Student: The target is a bacterial protein containing an RNA polymerase sigma-70 region 2 domain. Its sequence is: MGEKMKIREDNFIEQLKKRNEKALMYIIDQYGGLLKSVIGKHMYALKDYQEECLNDVLLGIWNNISYFEKEKNTFKNWAAGIARYKAIDYLRKYAKDLENSNWEDVVIVKEDEAIQKTVEQEISDELELMLSCLSPEDRELFLKLYVEEQEMDEISEETGLKKAVIYNRVSRGKKKIRALFSDGKGADII

The starting design, a 65-residue minibinder, is: QKLGNIRFKVESFKLGNKIIVIIIMIFENGEEKIYSPLFFDSDEDEDDIKYKTRRVILYLYILYS

Here is the predicted structure of the unmutated complex.
């Protein structure tokens, strides 16, 4: 029966819960690219540790699959969350070790940064897309208020708008952006 | 920082020639979420790093508030 059992998308979670190691191989084959991508995005400065991190992620999935609930989360999102959590733990660990150890114990490779957008750049591009749904004036209000940290009195004076009007426009702008962009994106992130 | 019902805590540290910024969201119910780290070159202007970090915080605020 085990040799006849084919691990598939509709049964691999239950087979993993039954401790069938073939289900873990299925996860490596079908989700390994996703997990590597998540790890690589967060740990591109620590390339020598990415394989170890992947092994810790797979062990984390194996040890914690009993807590996974299909009705609350997709396996893709659940596994990506484990990968992100482990990758961040690696970054915090090596930052602490750097303060207390030899610099040469940490290998950072810069060359691949020029080819791919950083997480900051991806978020910046997404923010600009979100803000593009607003009028140029409302976009500027968001940036002045939240990013440039200008005082409300200064913004009011520059624009000729009363403070209450500024707050109302920003509040409506946030609701407009959120209505257009927040479906499903919060579940898919970092 | 407080933006509506979400607080943001920022940690930064140097690792090699990079500055790593970690953003922690703290919700009203006490739940914390740690966001993907941001990487900056260590020779980048501090004010530019702060500006870019605040843009990321605005993005997170819009999505999670």

What is the site like?

Tutor: It is mostly helical. The binder's helix lies against hydrophobic target residues such as Ile123, Leu127 and Val147, bordered by glutamates, while its strands reach toward the target's Ile88 and Arg92. All structures and binding effects here come from a prediction model, not from laboratory measurement.

Student: The first step mutates the binder's arginine 54 to alanine and arginine 55 to tyrosine. What happens?

Tutor: That is predicted to weaken binding. In the binder's helix, Arg54 hydrogen-bonds to the backbone of target Val147, while Arg55 hydrogen-bonds to target Ser124 and forms a salt bridge with Glu128. The variant has no reliable pose, but losing two positive charges beside an acidic patch is a plausible cause.

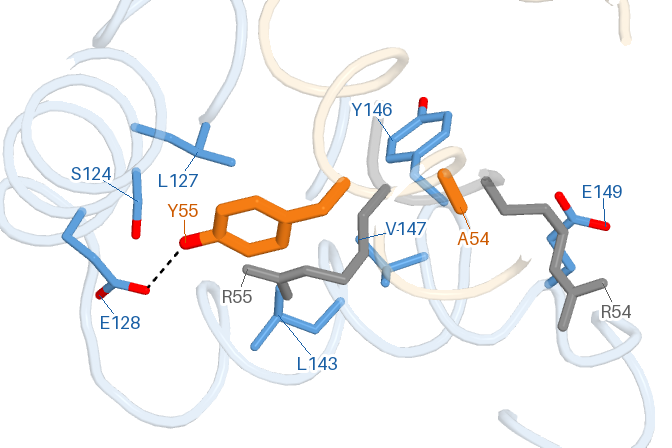
Arginine 54 to alanine and arginine 55 to tyrosine near Ser124, Glu128 and Val147, with old side chains gray, new ones orange and target residues blue. Throughout, dashed lines are the polar contacts of just the one model drawn; the text counts only contacts that most of the models share.

Student: What about serine 36 to alanine with tyrosine 59 to isoleucine?

Tutor: This is a much poorer predicted binder. The loop residue Ser36 hydrogen-bonds to target His42, and the helix's Tyr59 rests on target Ile123, Glu126, Leu127 and Met130. The new arrangement is uncertain; the lost hydroxyl, the lost ring or both could matter.

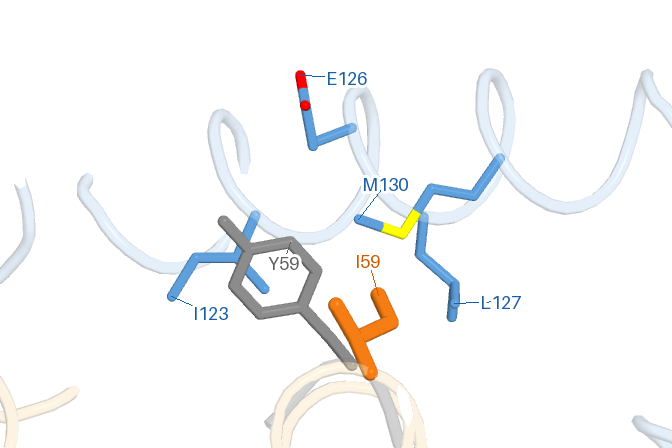
Tyrosine 59 to isoleucine, overlaid on the earlier pose beside target Ile123, Glu126, Leu127 and Met130.

Student: And leucine 3 to phenylalanine with arginine 55 to tryptophan?

Tutor: By the score, it is far inferior. Leu3, in the binder's opening loop, touches target Tyr146. The variant cannot be placed with confidence, though tryptophan is bulky and cannot replace Arg55's salt bridge to target Glu128.

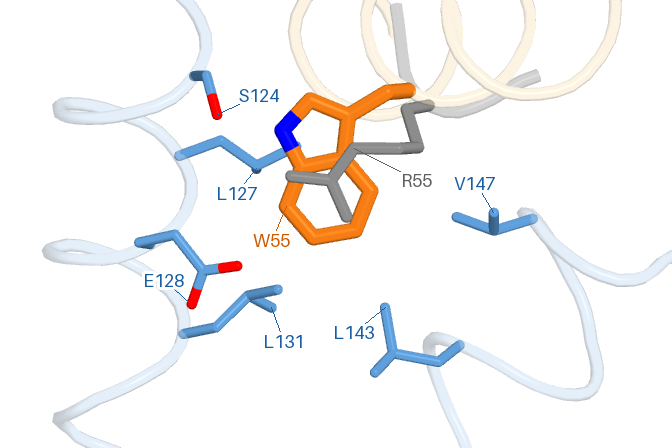
Arginine 55 to tryptophan near target Ser124, Leu127 and Glu128.

Student: Suppose we mutate lysine 18 to histidine and leucine 58 to isoleucine.

Tutor: The pair is predicted to weaken binding. Lys18, on the second strand, pairs with target Glu113, and the helix's Leu58 nestles among target Leu127, Phe142, Tyr146 and Val147. No dependable pose emerges. Histidine is mostly uncharged and isoleucine branches nearer the backbone, so either could fit less well.

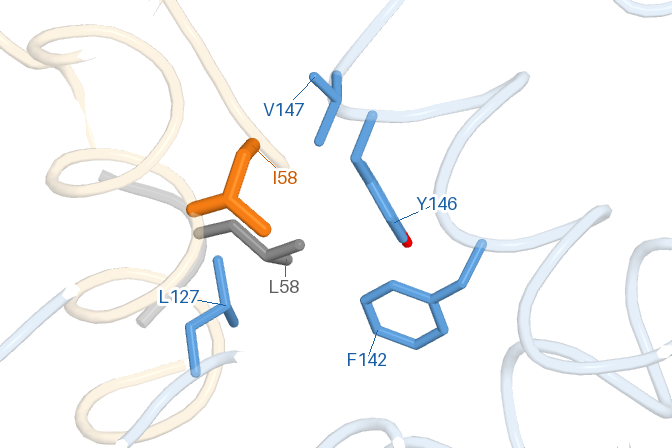
Leucine 58 to isoleucine among target Leu127, Phe142, Tyr146 and Val147.

Student: How about phenylalanine 39 to glutamine and isoleucine 62 to lysine?

Tutor: They make a far poorer predicted binder. Phe39, on the fourth strand, lies against target Tyr44 and Leu91, and the helix's Ile62 against target Ile177. The new pose is unresolved, but both hydrophobic contacts are handed to polar residues, and the lysine may be repelled by target Lys174 and Arg178.

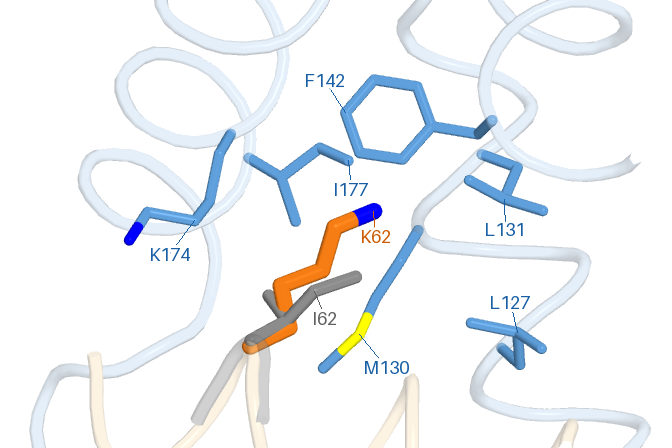
Isoleucine 62 to lysine, overlaid on the earlier pose near target Met130, Lys174 and Ile177.

Student: What of isoleucine 34 to leucine with arginine 55 to methionine?

Tutor: That is predicted to weaken binding greatly. Ile34, on the third strand, contacts target Ile88 and Arg92, and the variant's placement is unclear. Methionine keeps much of arginine's reach but not its charge. Tyrosine and tryptophan also lack that charge, so it may matter at 55, although each comes with a second mutation.

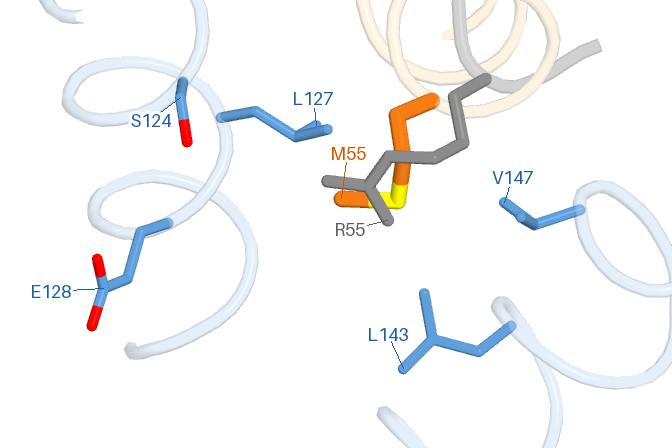
Arginine 55 to methionine near target Ser124, Leu127 and Glu128.

Student: And glutamate 11 to arginine with tyrosine 59 to arginine?

Tutor: The result is far inferior by the score. Glu11, on the first strand, forms a salt bridge with target Arg92, which an arginine would probably repel. Position 59 also loses its ring, as it does with isoleucine. Without a trustworthy pose, these remain inferences.

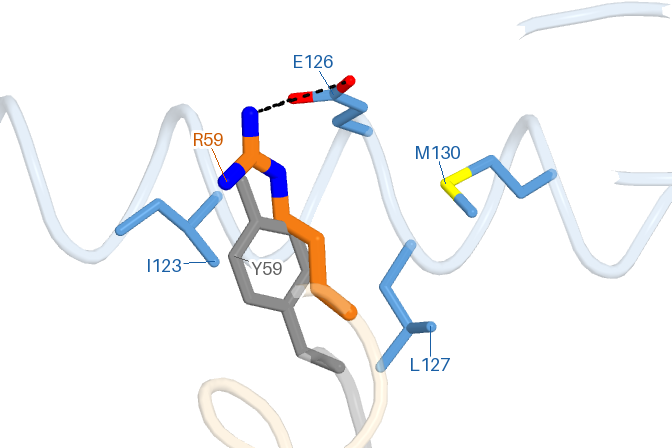
Arginine replacing tyrosine 59 beside target Ile123, Glu126, Leu127 and Met130.

Student: Next come asparagine 17 to valine and proline 37 to tyrosine.

Tutor: Predicted binding is about unchanged, so the starting design remains the current lead. Both sit in loops: Asn17 only grazes the target, while Pro37 touches target His42, Ile88 and Leu91. Neither replacement makes a lasting contact, and binder Ser36 loses its hold on His42, suggesting these loop contacts are dispensable.

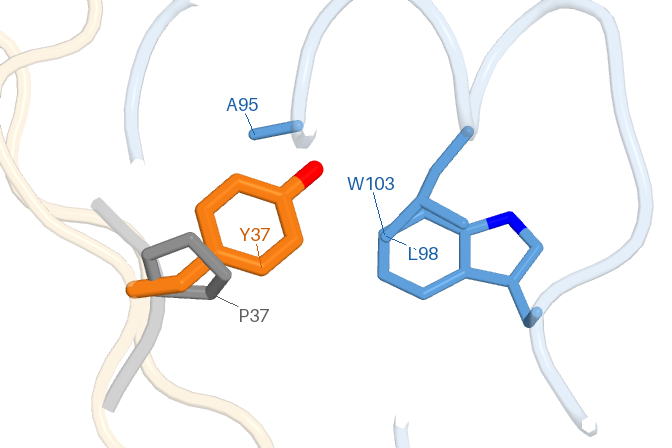
Proline 37 to tyrosine near target Ala95, Leu98 and Trp103, with the old binder overlaid on the new pose.

Student: What does leucine 3 to phenylalanine do with leucine 15 to serine?

Tutor: This is a far better predicted binder, and it becomes the current lead. Phe3 keeps the contact with target Tyr146, perhaps helped by meeting ring to ring, and binder Lys2 gains contacts with target Leu145 and Tyr146. On the first strand, Ser15 touches target Ala95 where leucine touches Leu98. Neither mutation can take sole credit, but Phe3's presence here points toward tryptophan as the trouble in its earlier pairing.

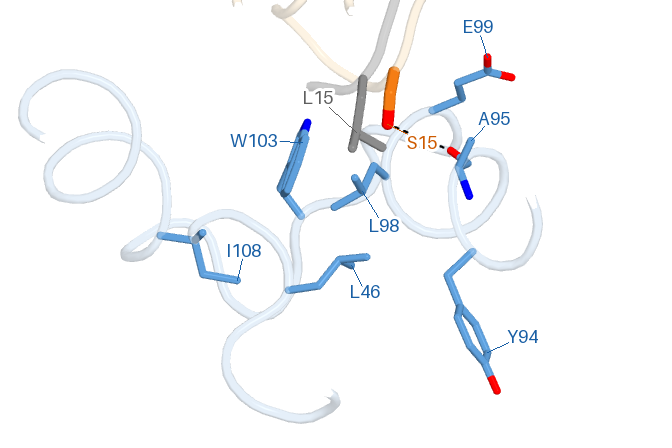
Leucine 15 to serine near target Ala95 and Leu98.

Student: From there, how do lysine 14 to leucine and phenylalanine 39 to leucine fare?

Tutor: They are roughly level by the score and are not kept. On the first strand, Lys14 merely brushes target Glu99, and Leu14 finds no stable partner. Leu39 retains target Tyr44 and adds Gln116, so a ring seems optional there. The pose moves, and binder Lys2 loses a salt bridge to target Glu149.

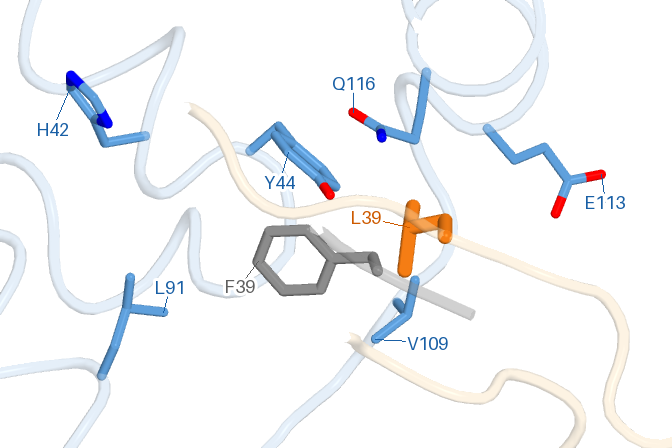
Phenylalanine 39 to leucine near target Tyr44 and Gln116.

Student: What about lysine 52 to arginine and serine 65 to glycine?

Tutor: Together they are predicted to strengthen binding, and both join the current lead. In the helix, Lys52 simply rests on target Glu120, whereas Arg52 adds a salt bridge, which suits its broad charged tip. At the binder's end, Gly65 bonds to target Lys174 and Arg178 through its backbone, so serine's hydroxyl seems unnecessary. The pose also shifts, bringing binder Phe13 and Ile22 onto target Tyr85, and any of these changes could contribute.

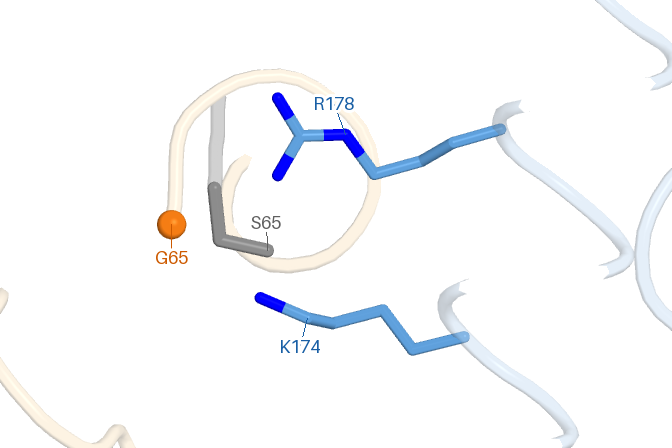
Serine 65 to glycine beside target Lys174 and Arg178.

Student: And serine 15 to leucine with tyrosine 35 to methionine?

Tutor: Predicted binding hardly changes, and the current lead stays. Position 15 trades its present hydrogen bond to target His42 for packing on Leu46, Tyr94 and Leu98. In its loop, Met35 keeps target Ile123 and adds Ile189, but loses tyrosine's bond to Glu69. The strand contacts with target Tyr85 vanish as the binder moves. Gains may offset losses, and Ser15 does not look essential.

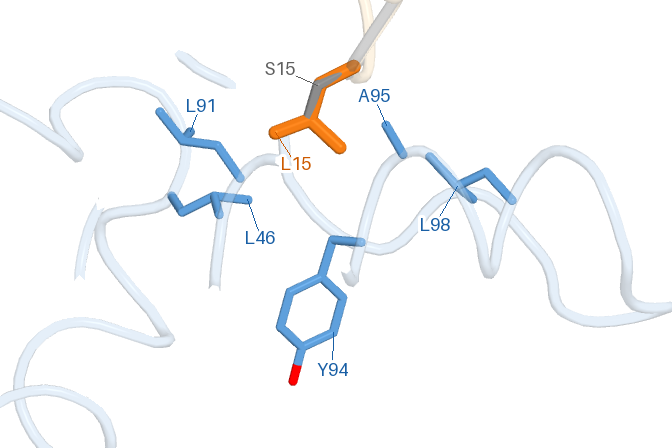
Serine 15 to leucine near target Leu46, Tyr94 and Leu98, with the old binder overlaid on the new pose.

Student: How about valine 56 to leucine and tyrosine 64 to aspartate?

Tutor: These helix mutations are predicted to weaken binding sharply. Leu56 touches target Ile123 just as valine does. Tyr64 lies against target Tyr67 and Lys185, but the short, charged Asp64 scarcely reaches Arg178 and Ala187. The binder shifts, and its strands lose target Tyr67 and Tyr85. The missing ring is the likelier cause, though it is not tested alone.

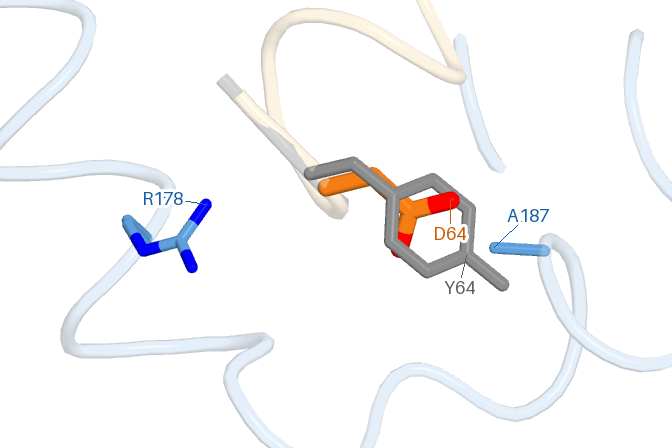
Tyrosine 64 to aspartate near target Arg178 and Ala187, with the old binder overlaid on the new pose.

Student: What happens with arginine 52 to glutamate and tyrosine 61 to histidine?

Tutor: The variant is a much poorer predicted binder. Arg52 pairs with target Glu120, and the helix's Tyr61 leans on target Tyr146 and Lys174. The new pose is doubtful, but glutamate would face a like charge, and histidine offers a smaller ring.

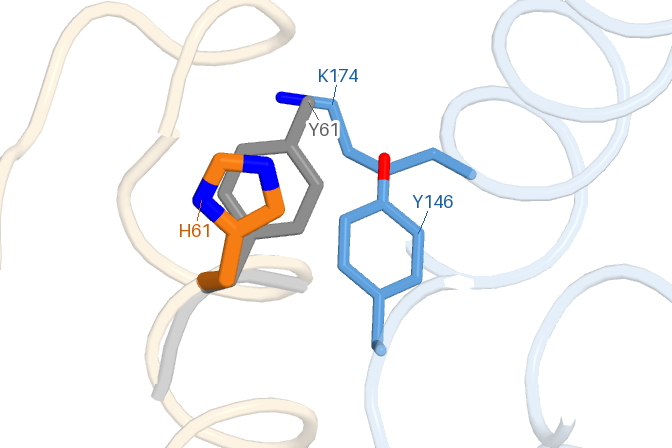
Tyrosine 61 to histidine, overlaid on the earlier pose beside target Tyr146 and Lys174.

Student: And lysine 2 to aspartate with serine 36 to phenylalanine?

Tutor: That is inferior by the score. Lys2 hydrogen-bonds to target Leu145 and Tyr146 and pairs with Glu149, while Asp2 only skims Tyr146, plausibly because its charge is reversed. Position 36 makes little contact with either side chain. The pose slips, again costing the strands target Tyr67 and Tyr85.

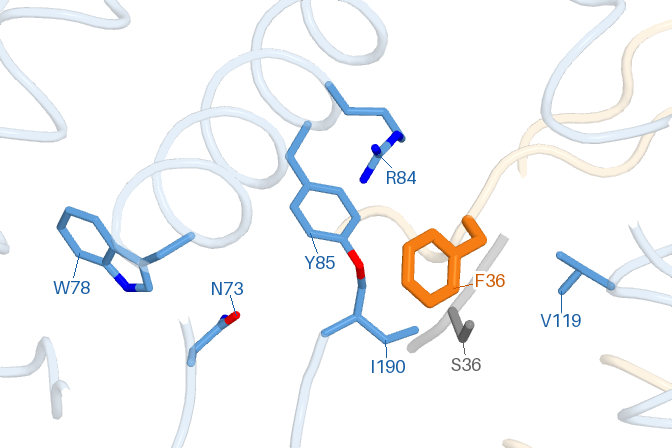
Serine 36 to phenylalanine near target Arg84 and Val119.

Student: What about glycine 16 to phenylalanine and tyrosine 35 to histidine?

Tutor: Predicted binding stays much the same, so neither is kept. Loop position 16 remains at the fringe of the interface. His35 exchanges target Glu69 and Ile123 for Asp188 and Ile189, and the strands leave target Tyr85 as the binder shifts. Like methionine, histidine suggests that position 35 is adaptable.

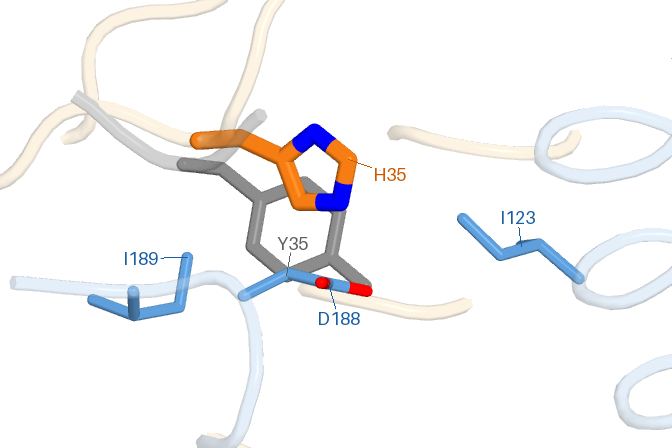
Tyrosine 35 to histidine near target Ile123, Asp188 and Ile189, with the old binder overlaid on the new pose.

Student: Which design is best overall?

Tutor: The one carrying leucine 3 to phenylalanine, leucine 15 to serine, lysine 52 to arginine and serine 65 to glycine. It is a far better predicted binder than the start, with a confidently modelled interface. Its sequence is: QKFGNIRFKVESFKSGNKIIVIIIMIFENGEEKIYSPLFFDSDEDEDDIKYRTRRVILYLYILYG

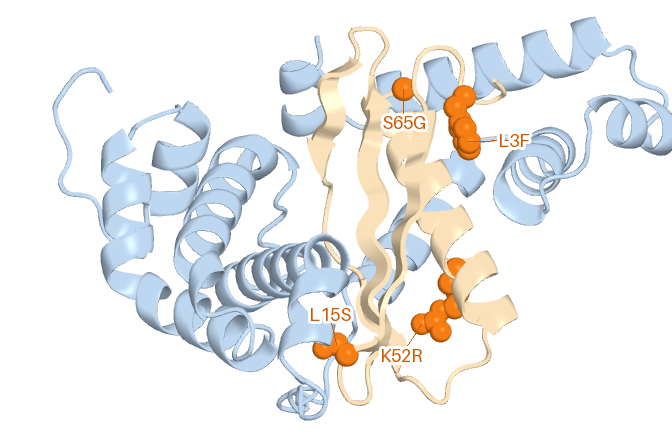
The whole final complex, with the target pale blue, the binder pale orange and side chains that differ from the start as orange spheres.

Student: So what does this target want from a binder?

Tutor: With the caution that mutations come in pairs, the predictions favor a helix with a hydrophobic face: binder Leu58 against target Leu127, Phe142, Tyr146 and Val147, Ile62 against target Ile177, and tyrosines at 59, 61 and 64. They favor positive charges along its edge, with Arg52, Arg54 and Arg55 meeting target Glu120, Glu149 and Glu128. Elsewhere, binder Lys2 and Phe3 hold the region around target Tyr146, and binder Glu11 complements target Arg92.

Binder positions 14 to 17, 35 and 37 appear more forgiving, and leucine can serve at 39. The predictions argue against reversing the paired charges, removing Arg55, putting a charge at 62 or giving up the helix's tyrosines at 59, 61 and 64.